The target is an ArsR family transcriptional regulator from Rhodobacterales.

Target sequence: MKENAAQAAAFLKVLAHEGRLMILCHLGAGERSVGELEALLDMRQAAVSQMLARLREEGFVKTRRDGKTIYYALNDGKAAHVIELLYSLFCEPDH

Starting nanobody, numbered sequentially along the chain: QVQLQESGGGLVQAGGSLRLSCAVSGIRSYTGNVYWYRQAPGKQRELVAIIRSNDTTEYADSAKGRFTISRDNTKNTVYLQMDNLKPEDTAVYYCNAEWFLRDYWGQGTQVTVSS

Predicted structure:
Amino acid sequence: MKENAAQAAAFLKVLAHEGRLMILCHLGAGERSVGELEALLDMRQAAVSQMLARLREEGFVKTRRDGKTIYYALNDGKAAHVIELLYSLFCEPDH
Amino acid sequence: QVQLQESGGGLVQAGGSLRLSCAVSGIRSYTGNVYWYRQAPGKQRELVAIIRSNDTTEYADSAKGRFTISRDNTKNTVYLQMDNLKPEDTAVYYCNAEWFLRDYWGQGTQVTVSS
Repeated sequence: MKENAAQAAAFLKVLAHEGRLMILCHLGAGERSVGELEALLDMRQAAVSQMLARLREEGFVKTRRDGKTIYYALNDGKAAHVIELLYSLFCEPDH
Repeated sequence: QVQLQESGGGLVQAGGSLRLSCAVSGIRSYTGNVYWYRQAPGKQRELVAIIRSNDTTEYADSAKGRFTISRDNTKNTVYLQMDNLKPEDTAVYYCNAEWFLRDYWGQGTQVTVSS
């Protein structure tokens, strides 16, 4: 019980960041390059890359190389489920 | 609960046109890839067209020059304009999208092209 709670808390701490949440939300629709995320978030490459590095380090995203371009995608079903729930609670119109 | 609903199918004479719609509901704005597939009786489901998140498009050889995929983000809908239809285009057409690592499929819409 205590080890599971610690794992869940650590997982949630990674998600407790507006920029990282926005990245994960956009990745819900499929993989994105850094350039696509820069445009979607209206943020500089350095900021997006830093957030992606943190998400990759924590196991939330995975990468695929296609020539010179690196694509990021959701790695873990747990992250996908949590972000989808948050999206439904905060981004959907009233039921 | 993300849902896809195709519409716009029907019976049309060879050389005619139809516009299929894939409406995405259950989310406010879907900006990911959308695929159109078709399946004729006794055949395997085959990819027809793709519209990607960056709005680039791809087509199967059988669809090039006749079919156009497009997106209207204000309606959360993807269209497949099918021109110069041929009897071999007869099939059930399905749209497909991925959302948070799950694939969603519509129920399909029947397109029948008579000679």

All structures and effects on binding are computed rather than measured, and may be mistaken.

The first round changes the binder from T to F at position 31 in CDR1 and from W to F at position 99 in CDR3, and the pair underperforms in silico. Originally, T31 hydrogen-bonds to target R32, while W99 rests against target G28, A29 and Y87. The variant cannot be placed reliably, so its contacts are unknown, but phenylalanine lacks the threonine hydroxyl and offers less surface than tryptophan. The starting design remains the template, the best design so far, on which each round builds.

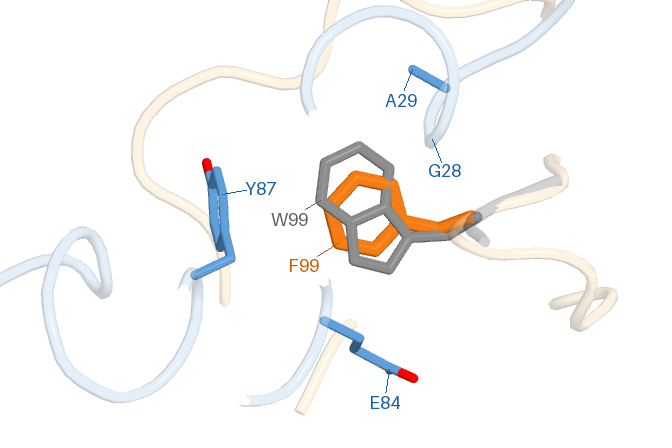
W to F at position 99 beside target G28, A29 and Y87, with the old side chain gray, the new one orange and target residues blue. Throughout, dashed lines are the polar contacts of just the one model drawn; the text goes by what most predictions agree on, which may be fewer bonds.

Substituting G to R at position 26 and F to H at position 100 is predicted to destabilize the complex. Binder G26 only grazes target E92, whereas F100 makes a backbone-to-backbone hydrogen bond with target G28 and lies against L74, A80, I83 and E84. No dependable binding mode emerges. The more polar histidine may suit this largely hydrophobic patch poorly, although the arginine could also contribute.

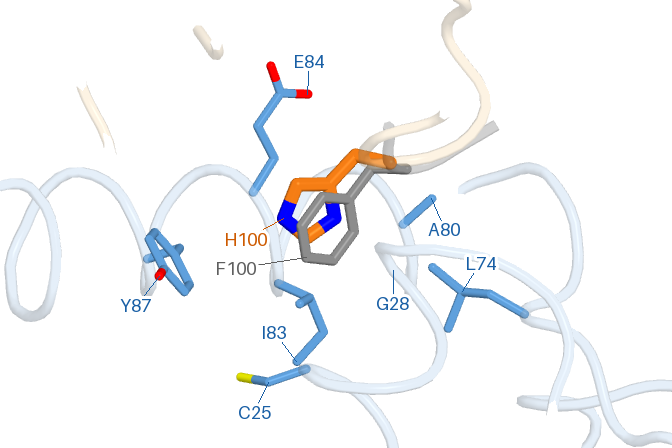
F to H at position 100, with target G28, L74, A80 and I83.

Round three combines I to Y at position 27 with Y to V at position 30 and underperforms the template in silico. These CDR1 residues originally contact target Y87 and A29, respectively. Enlarging one while shrinking the other may spoil the fit of the loop, but the modelled arrangement is too uncertain to tell.

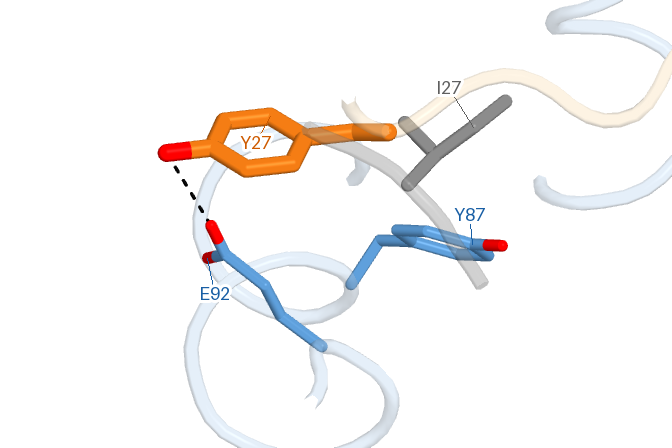
I to Y at position 27, near target Y87 and E92.

With T to N at position 31 and N to L at position 33, the next variant is predicted to stabilize the complex. Binder N31 preserves the hydrogen bond to target R32. Where N33 scarcely reached target A29, L33 forms a backbone-to-backbone hydrogen bond with it and leans on G30. Since that bond uses no side-chain atoms, leucine may help by settling the loop, though neither substitution is tested alone. Elsewhere, binder Y30 gains a hydrogen bond to the target A29 backbone, and binder R52 gains a salt bridge with target E31 while approaching the like-charged R64. Both substitutions enter the template.

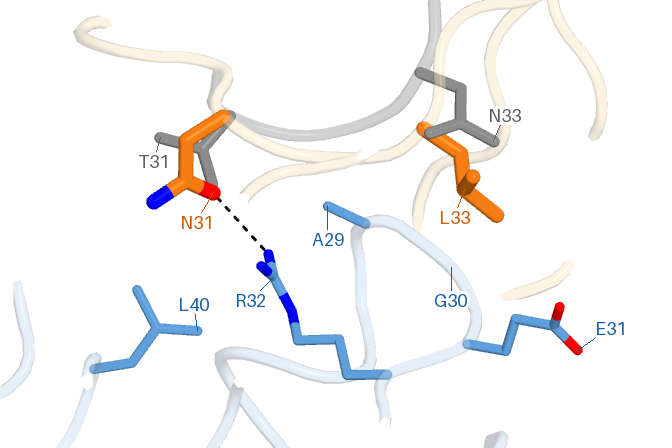
T to N at position 31 and N to L at position 33, with target A29, G30 and R32.

Round five introduces R to Q at position 52 in CDR2 and F to P at position 100, and underperforms by a wide margin in silico. Neutral glutamine cannot reproduce the salt bridge to target E31. Proline removes the aromatic ring, constrains the backbone and lacks an amide hydrogen, which could disturb the pairing with target G28. Either change might explain why the binder finds no convincing position.

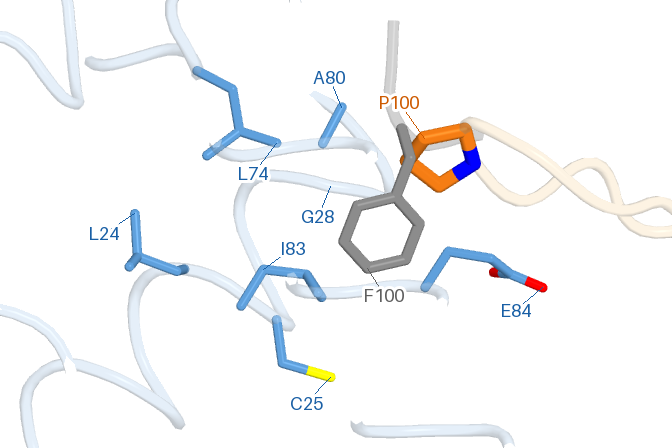
F to P at position 100, among target G28, L74, A80 and I83.

Changing F to Y at position 100 and L to Y at position 101 is predicted to destabilize the complex severely. In the template, both side chains lie against target L74 and A80. The new contacts are unresolved, but this nonpolar surface plausibly offers little room for extra bulk and little compensation for burying hydroxyl groups.

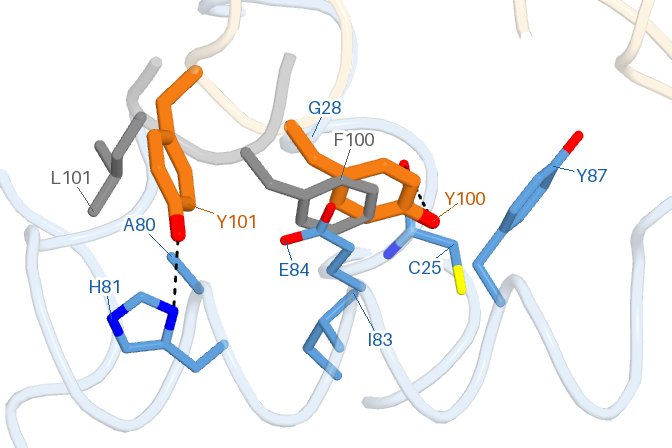
F to Y at position 100 and L to Y at position 101, with target A80, I83 and E84.

The seventh round pairs I to L at position 27 with S to N at position 53, and the variant underperforms in silico. Binder L27 contacts target E92, replacing a faint touch on Y87, while binder R28 and F100 gain contacts with target E92 and C25, respectively. However, the hydrogen bonds from S53 to target R32 and E36 give way to a marginal contact between N53 and R32, and binder N31 also loses its bond to R32. The polar losses appear to outweigh the gains.

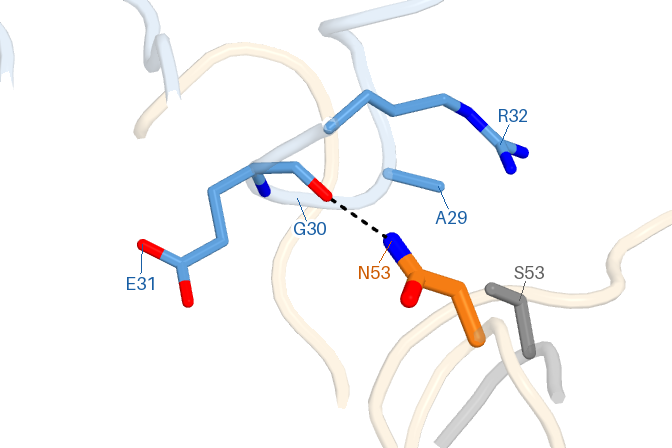
S to N at position 53 near target E31 and R32, with the earlier binder superposed on the new pose.

Together, E to D at position 98 and L to F at position 101 are predicted to destabilize the complex strongly. Binder E98 only skims target G28, A29 and G30, while L101 contacts target L74 and A80. No reliable geometry is obtained. A rigid ring may fit worse than leucine, or the shorter acid may alter the shape of CDR3.

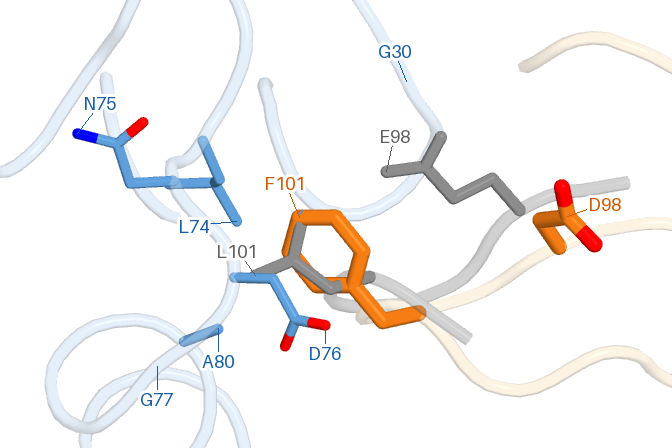
L to F at position 101 and E to D at position 98, with target G30, L74 and A80.

Round nine, R to K at position 28 with E to G at position 58, greatly underperforms in silico. Binder R28 has no persistent target partner, and E58 in CDR2 sits near the like-charged target D66. Removing that repulsion might be expected to help, yet the variant has no well-defined placement. The contacts do not explain this result.

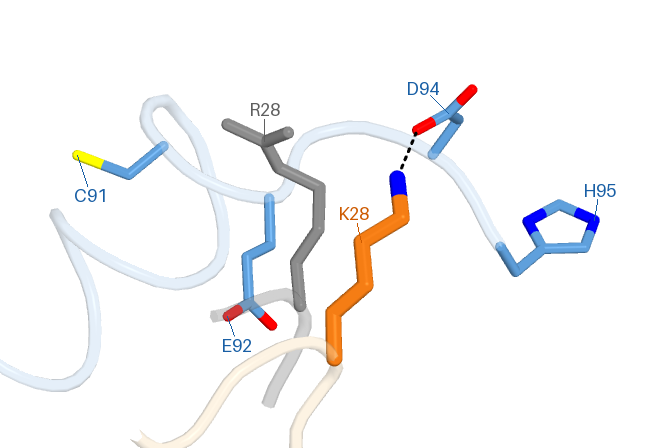
R to K at position 28, near target C91 and E92.

Substituting Y to M at position 30 and L to R at position 101 yields a design that outperforms the template in silico. Binder M30 gives up the tyrosine's hydrogen bond to target A29 but still rests on that residue, adding contact with H26 and a backbone hydrogen bond to R32. Binder R101 retains the leucine's contacts with target L74 and A80, and adds a hydrogen bond to the L74 backbone and a salt bridge with D76. Arginine seems suited to this site, its aliphatic stem covering nonpolar surface while its charged tip reaches polar partners, despite the nearby target K62.

Binder R28 also gains a hydrogen bond to the target C91 backbone, and F100 reaches target Y87. In exchange, binder N31 loses a hydrogen bond to target R32, and binder S53 and N54 lose contacts with target E36. Both substitutions are carried forward, their separate contributions unknown.

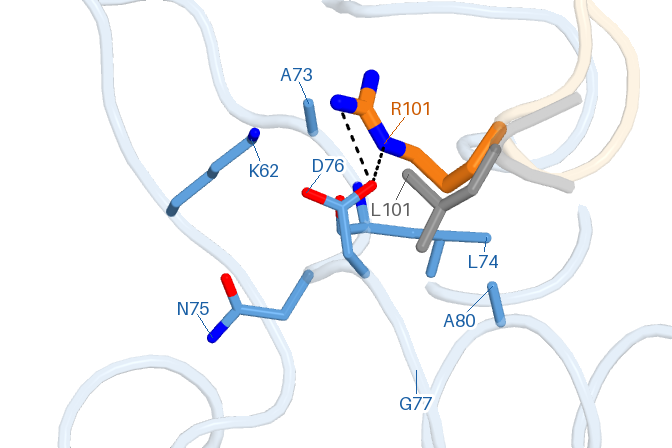
L to R at position 101, with target K62, L74, D76 and A80.

In round eleven, E to L at position 98 and R to H at position 102 are predicted to destabilize the complex markedly. Binder R102 forms a salt bridge with target E84, which the shorter, mostly neutral histidine is unlikely to maintain. E98 has little direct contact but could support the loop. Without a trustworthy model of the variant, both explanations remain open.

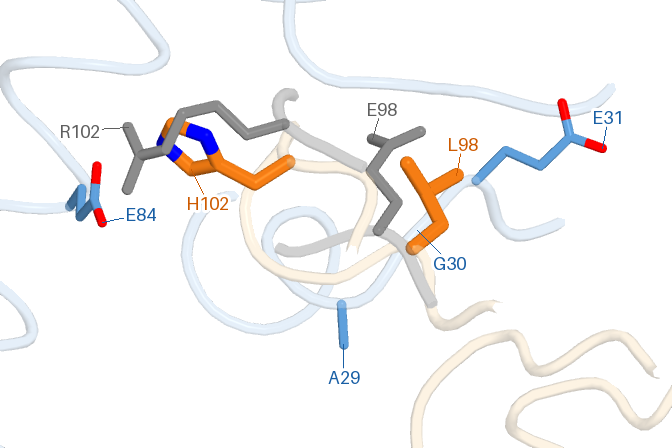
R to H at position 102 and E to L at position 98, overlaid on the earlier pose beside target A29, G30 and E84.

A variant carrying N to Q at position 31 and E to S at position 98 underperforms heavily in silico. Binder N31 now bonds to target R32 through its backbone, which glutamine could in principle also do, and E98 remains peripheral. These contacts give no clear reason for the result, and the variant's own cannot be assigned.

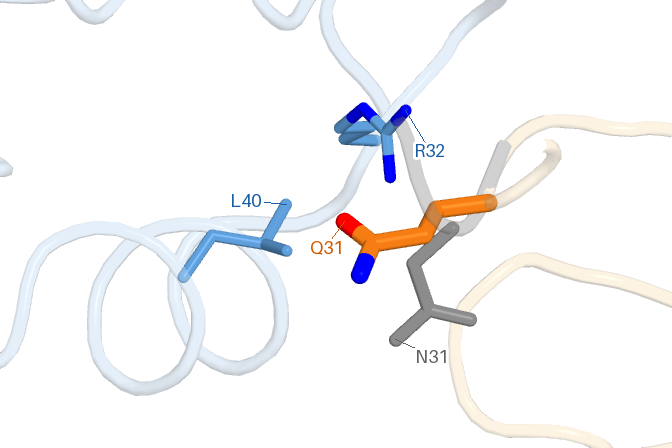
N to Q at position 31, with target R32 and L40.

Round thirteen makes G to D at position 32 and F to N at position 100, a combination predicted to destabilize the complex greatly. Binder G32 lightly touches target A29 and R32, where an added side chain might crowd the loop. The small, polar asparagine probably cannot replace the phenyl ring against target L74, I83 and Y87. How this variant would sit is unclear.

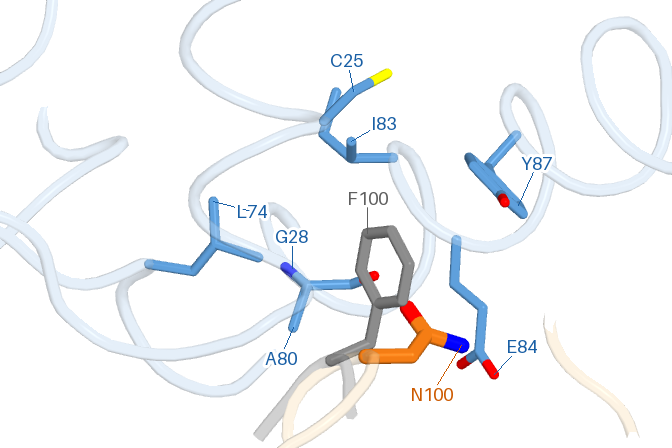
F to N at position 100, superposed on the earlier pose with target L74, I83 and Y87.

The combination of G to M at position 26 and R to S at position 102 underperforms in silico. Neither residue at position 26 engages the target consistently, while serine loses the salt bridge to target E84 and finds no other partner. Binder I27 gains contact with target E92 and P93, and S53 a backbone hydrogen bond to target E36, but these apparently do not compensate. The missing charge pair is the likeliest cause.

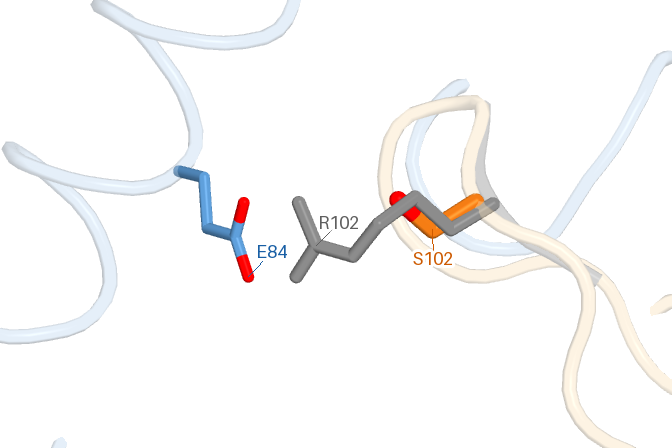
R to S at position 102, opposite target E84.

Next, E to R at position 58 and F to W at position 100 are predicted to destabilize the complex substantially. Binder E58 only brushes target Y71, whereas F100 is closely surrounded by target residues. Tryptophan preserves aromatic character but may be too large for the site. No credible arrangement is found, and an effect of the charge reversal cannot be excluded.

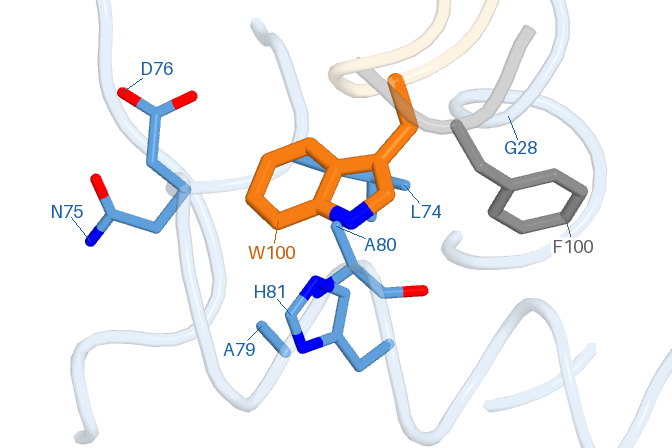
F to W at position 100, overlaid on the earlier pose with target G28, L74 and A80.

Round sixteen joins F to L at position 100 with R to G at position 101 and sharply underperforms in silico. Leucine is hydrophobic but lacks the flat face of phenylalanine, and glycine deletes the side chain that spans target L74, A80 and D76. Trimming these neighbours, and perhaps loosening CDR3, could account for the absence of a settled binding mode.

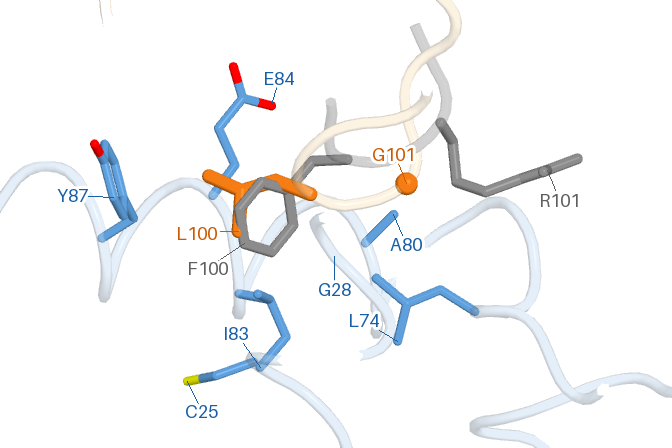
F to L at position 100 and R to G at position 101, with target L74, A80 and I83.

Introducing R to K at position 28 with F to E at position 100 is predicted to destabilize the complex severely. Lysine may not reproduce the hydrogen bond from binder R28 to the target C91 backbone. Glutamate would bring a negative charge into a largely nonpolar site beside target E84, a plausible penalty, although the variant's contacts remain undetermined.

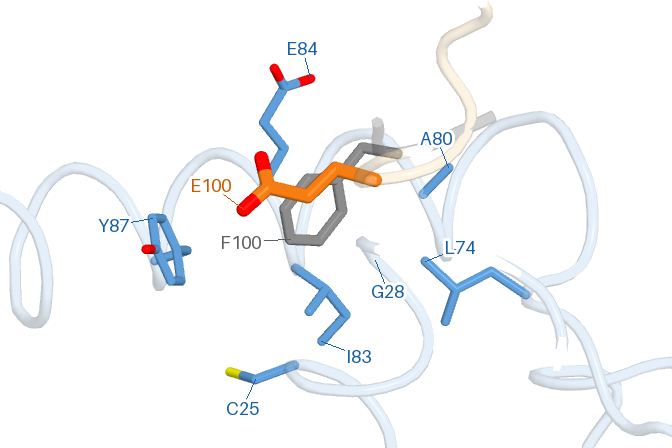
F to E at position 100, placed on the earlier pose with target L74, I83 and E84.

With G to L at position 26 and T to I at position 56, round eighteen outperforms the template in silico. Position 26 still has no lasting target contact, and binder I56, like the threonine, only grazes target E36. The gains lie nearby, where binder I27 contacts target P93 and S53 recovers its hydrogen bond to target E36. The substitutions may therefore act indirectly, by adjusting CDR1 and CDR2, and both are retained.

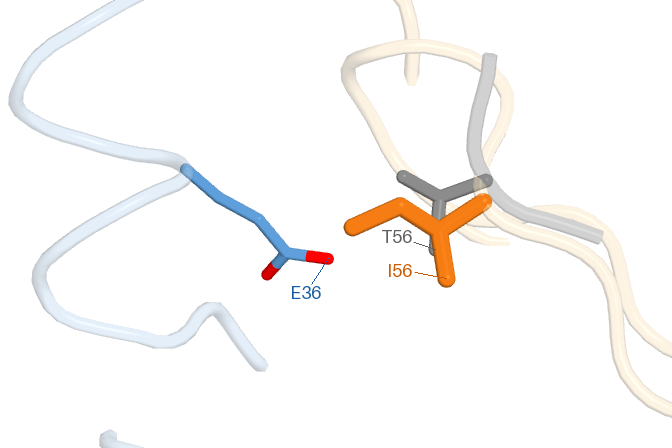
T to I at position 56, beside target E36.

This design is the best overall, carrying L26, M30, N31, L33, I56 and R101. It far outperforms the starting nanobody in silico, although its interface is predicted with only moderate confidence.

Final sequence: QVQLQESGGGLVQAGGSLRLSCAVSLIRSMNGLVYWYRQAPGKQRELVAIIRSNDITEYADSAKGRFTISRDNTKNTVYLQMDNLKPEDTAVYYCNAEWFRRDYWGQGTQVTVSS

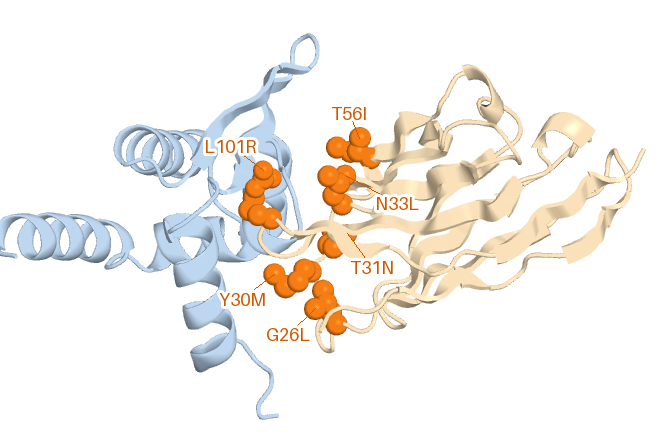
The final complex, with the target pale blue, the binder pale orange and side chains that differ from the start as orange spheres.

The predictions favor a binder whose CDR3 covers the target's nonpolar patch and pairs with the acids around it. This means W99 against target G28, A29 and Y87, and F100 against target L74, I83 and Y87 with its backbone bonded to G28. Long, positively charged side chains suit positions 101 and 102, where arginines reach target D76 and E84. In CDR1, the favored combination is a flexible, hydrophobic M30, with N31 and L33 making backbone bonds to target R32 and A29. In CDR2, it is a basic R52 opposite target E31 and a small hydroxyl residue, S53, beside target R32 and E36. Aliphatic residues are accommodated at the peripheral positions 26 and 56.

The predictions disfavor removing the arginine salt bridges, replacing binder E98 despite its sparse contacts, and replacing F100 with a polar, charged, smaller or larger residue. Because substitutions always come in pairs, these preferences for individual positions remain inferences. The favored designs keep the aromatic core of CDR3 and add hydrogen bonds and complementary charges around it.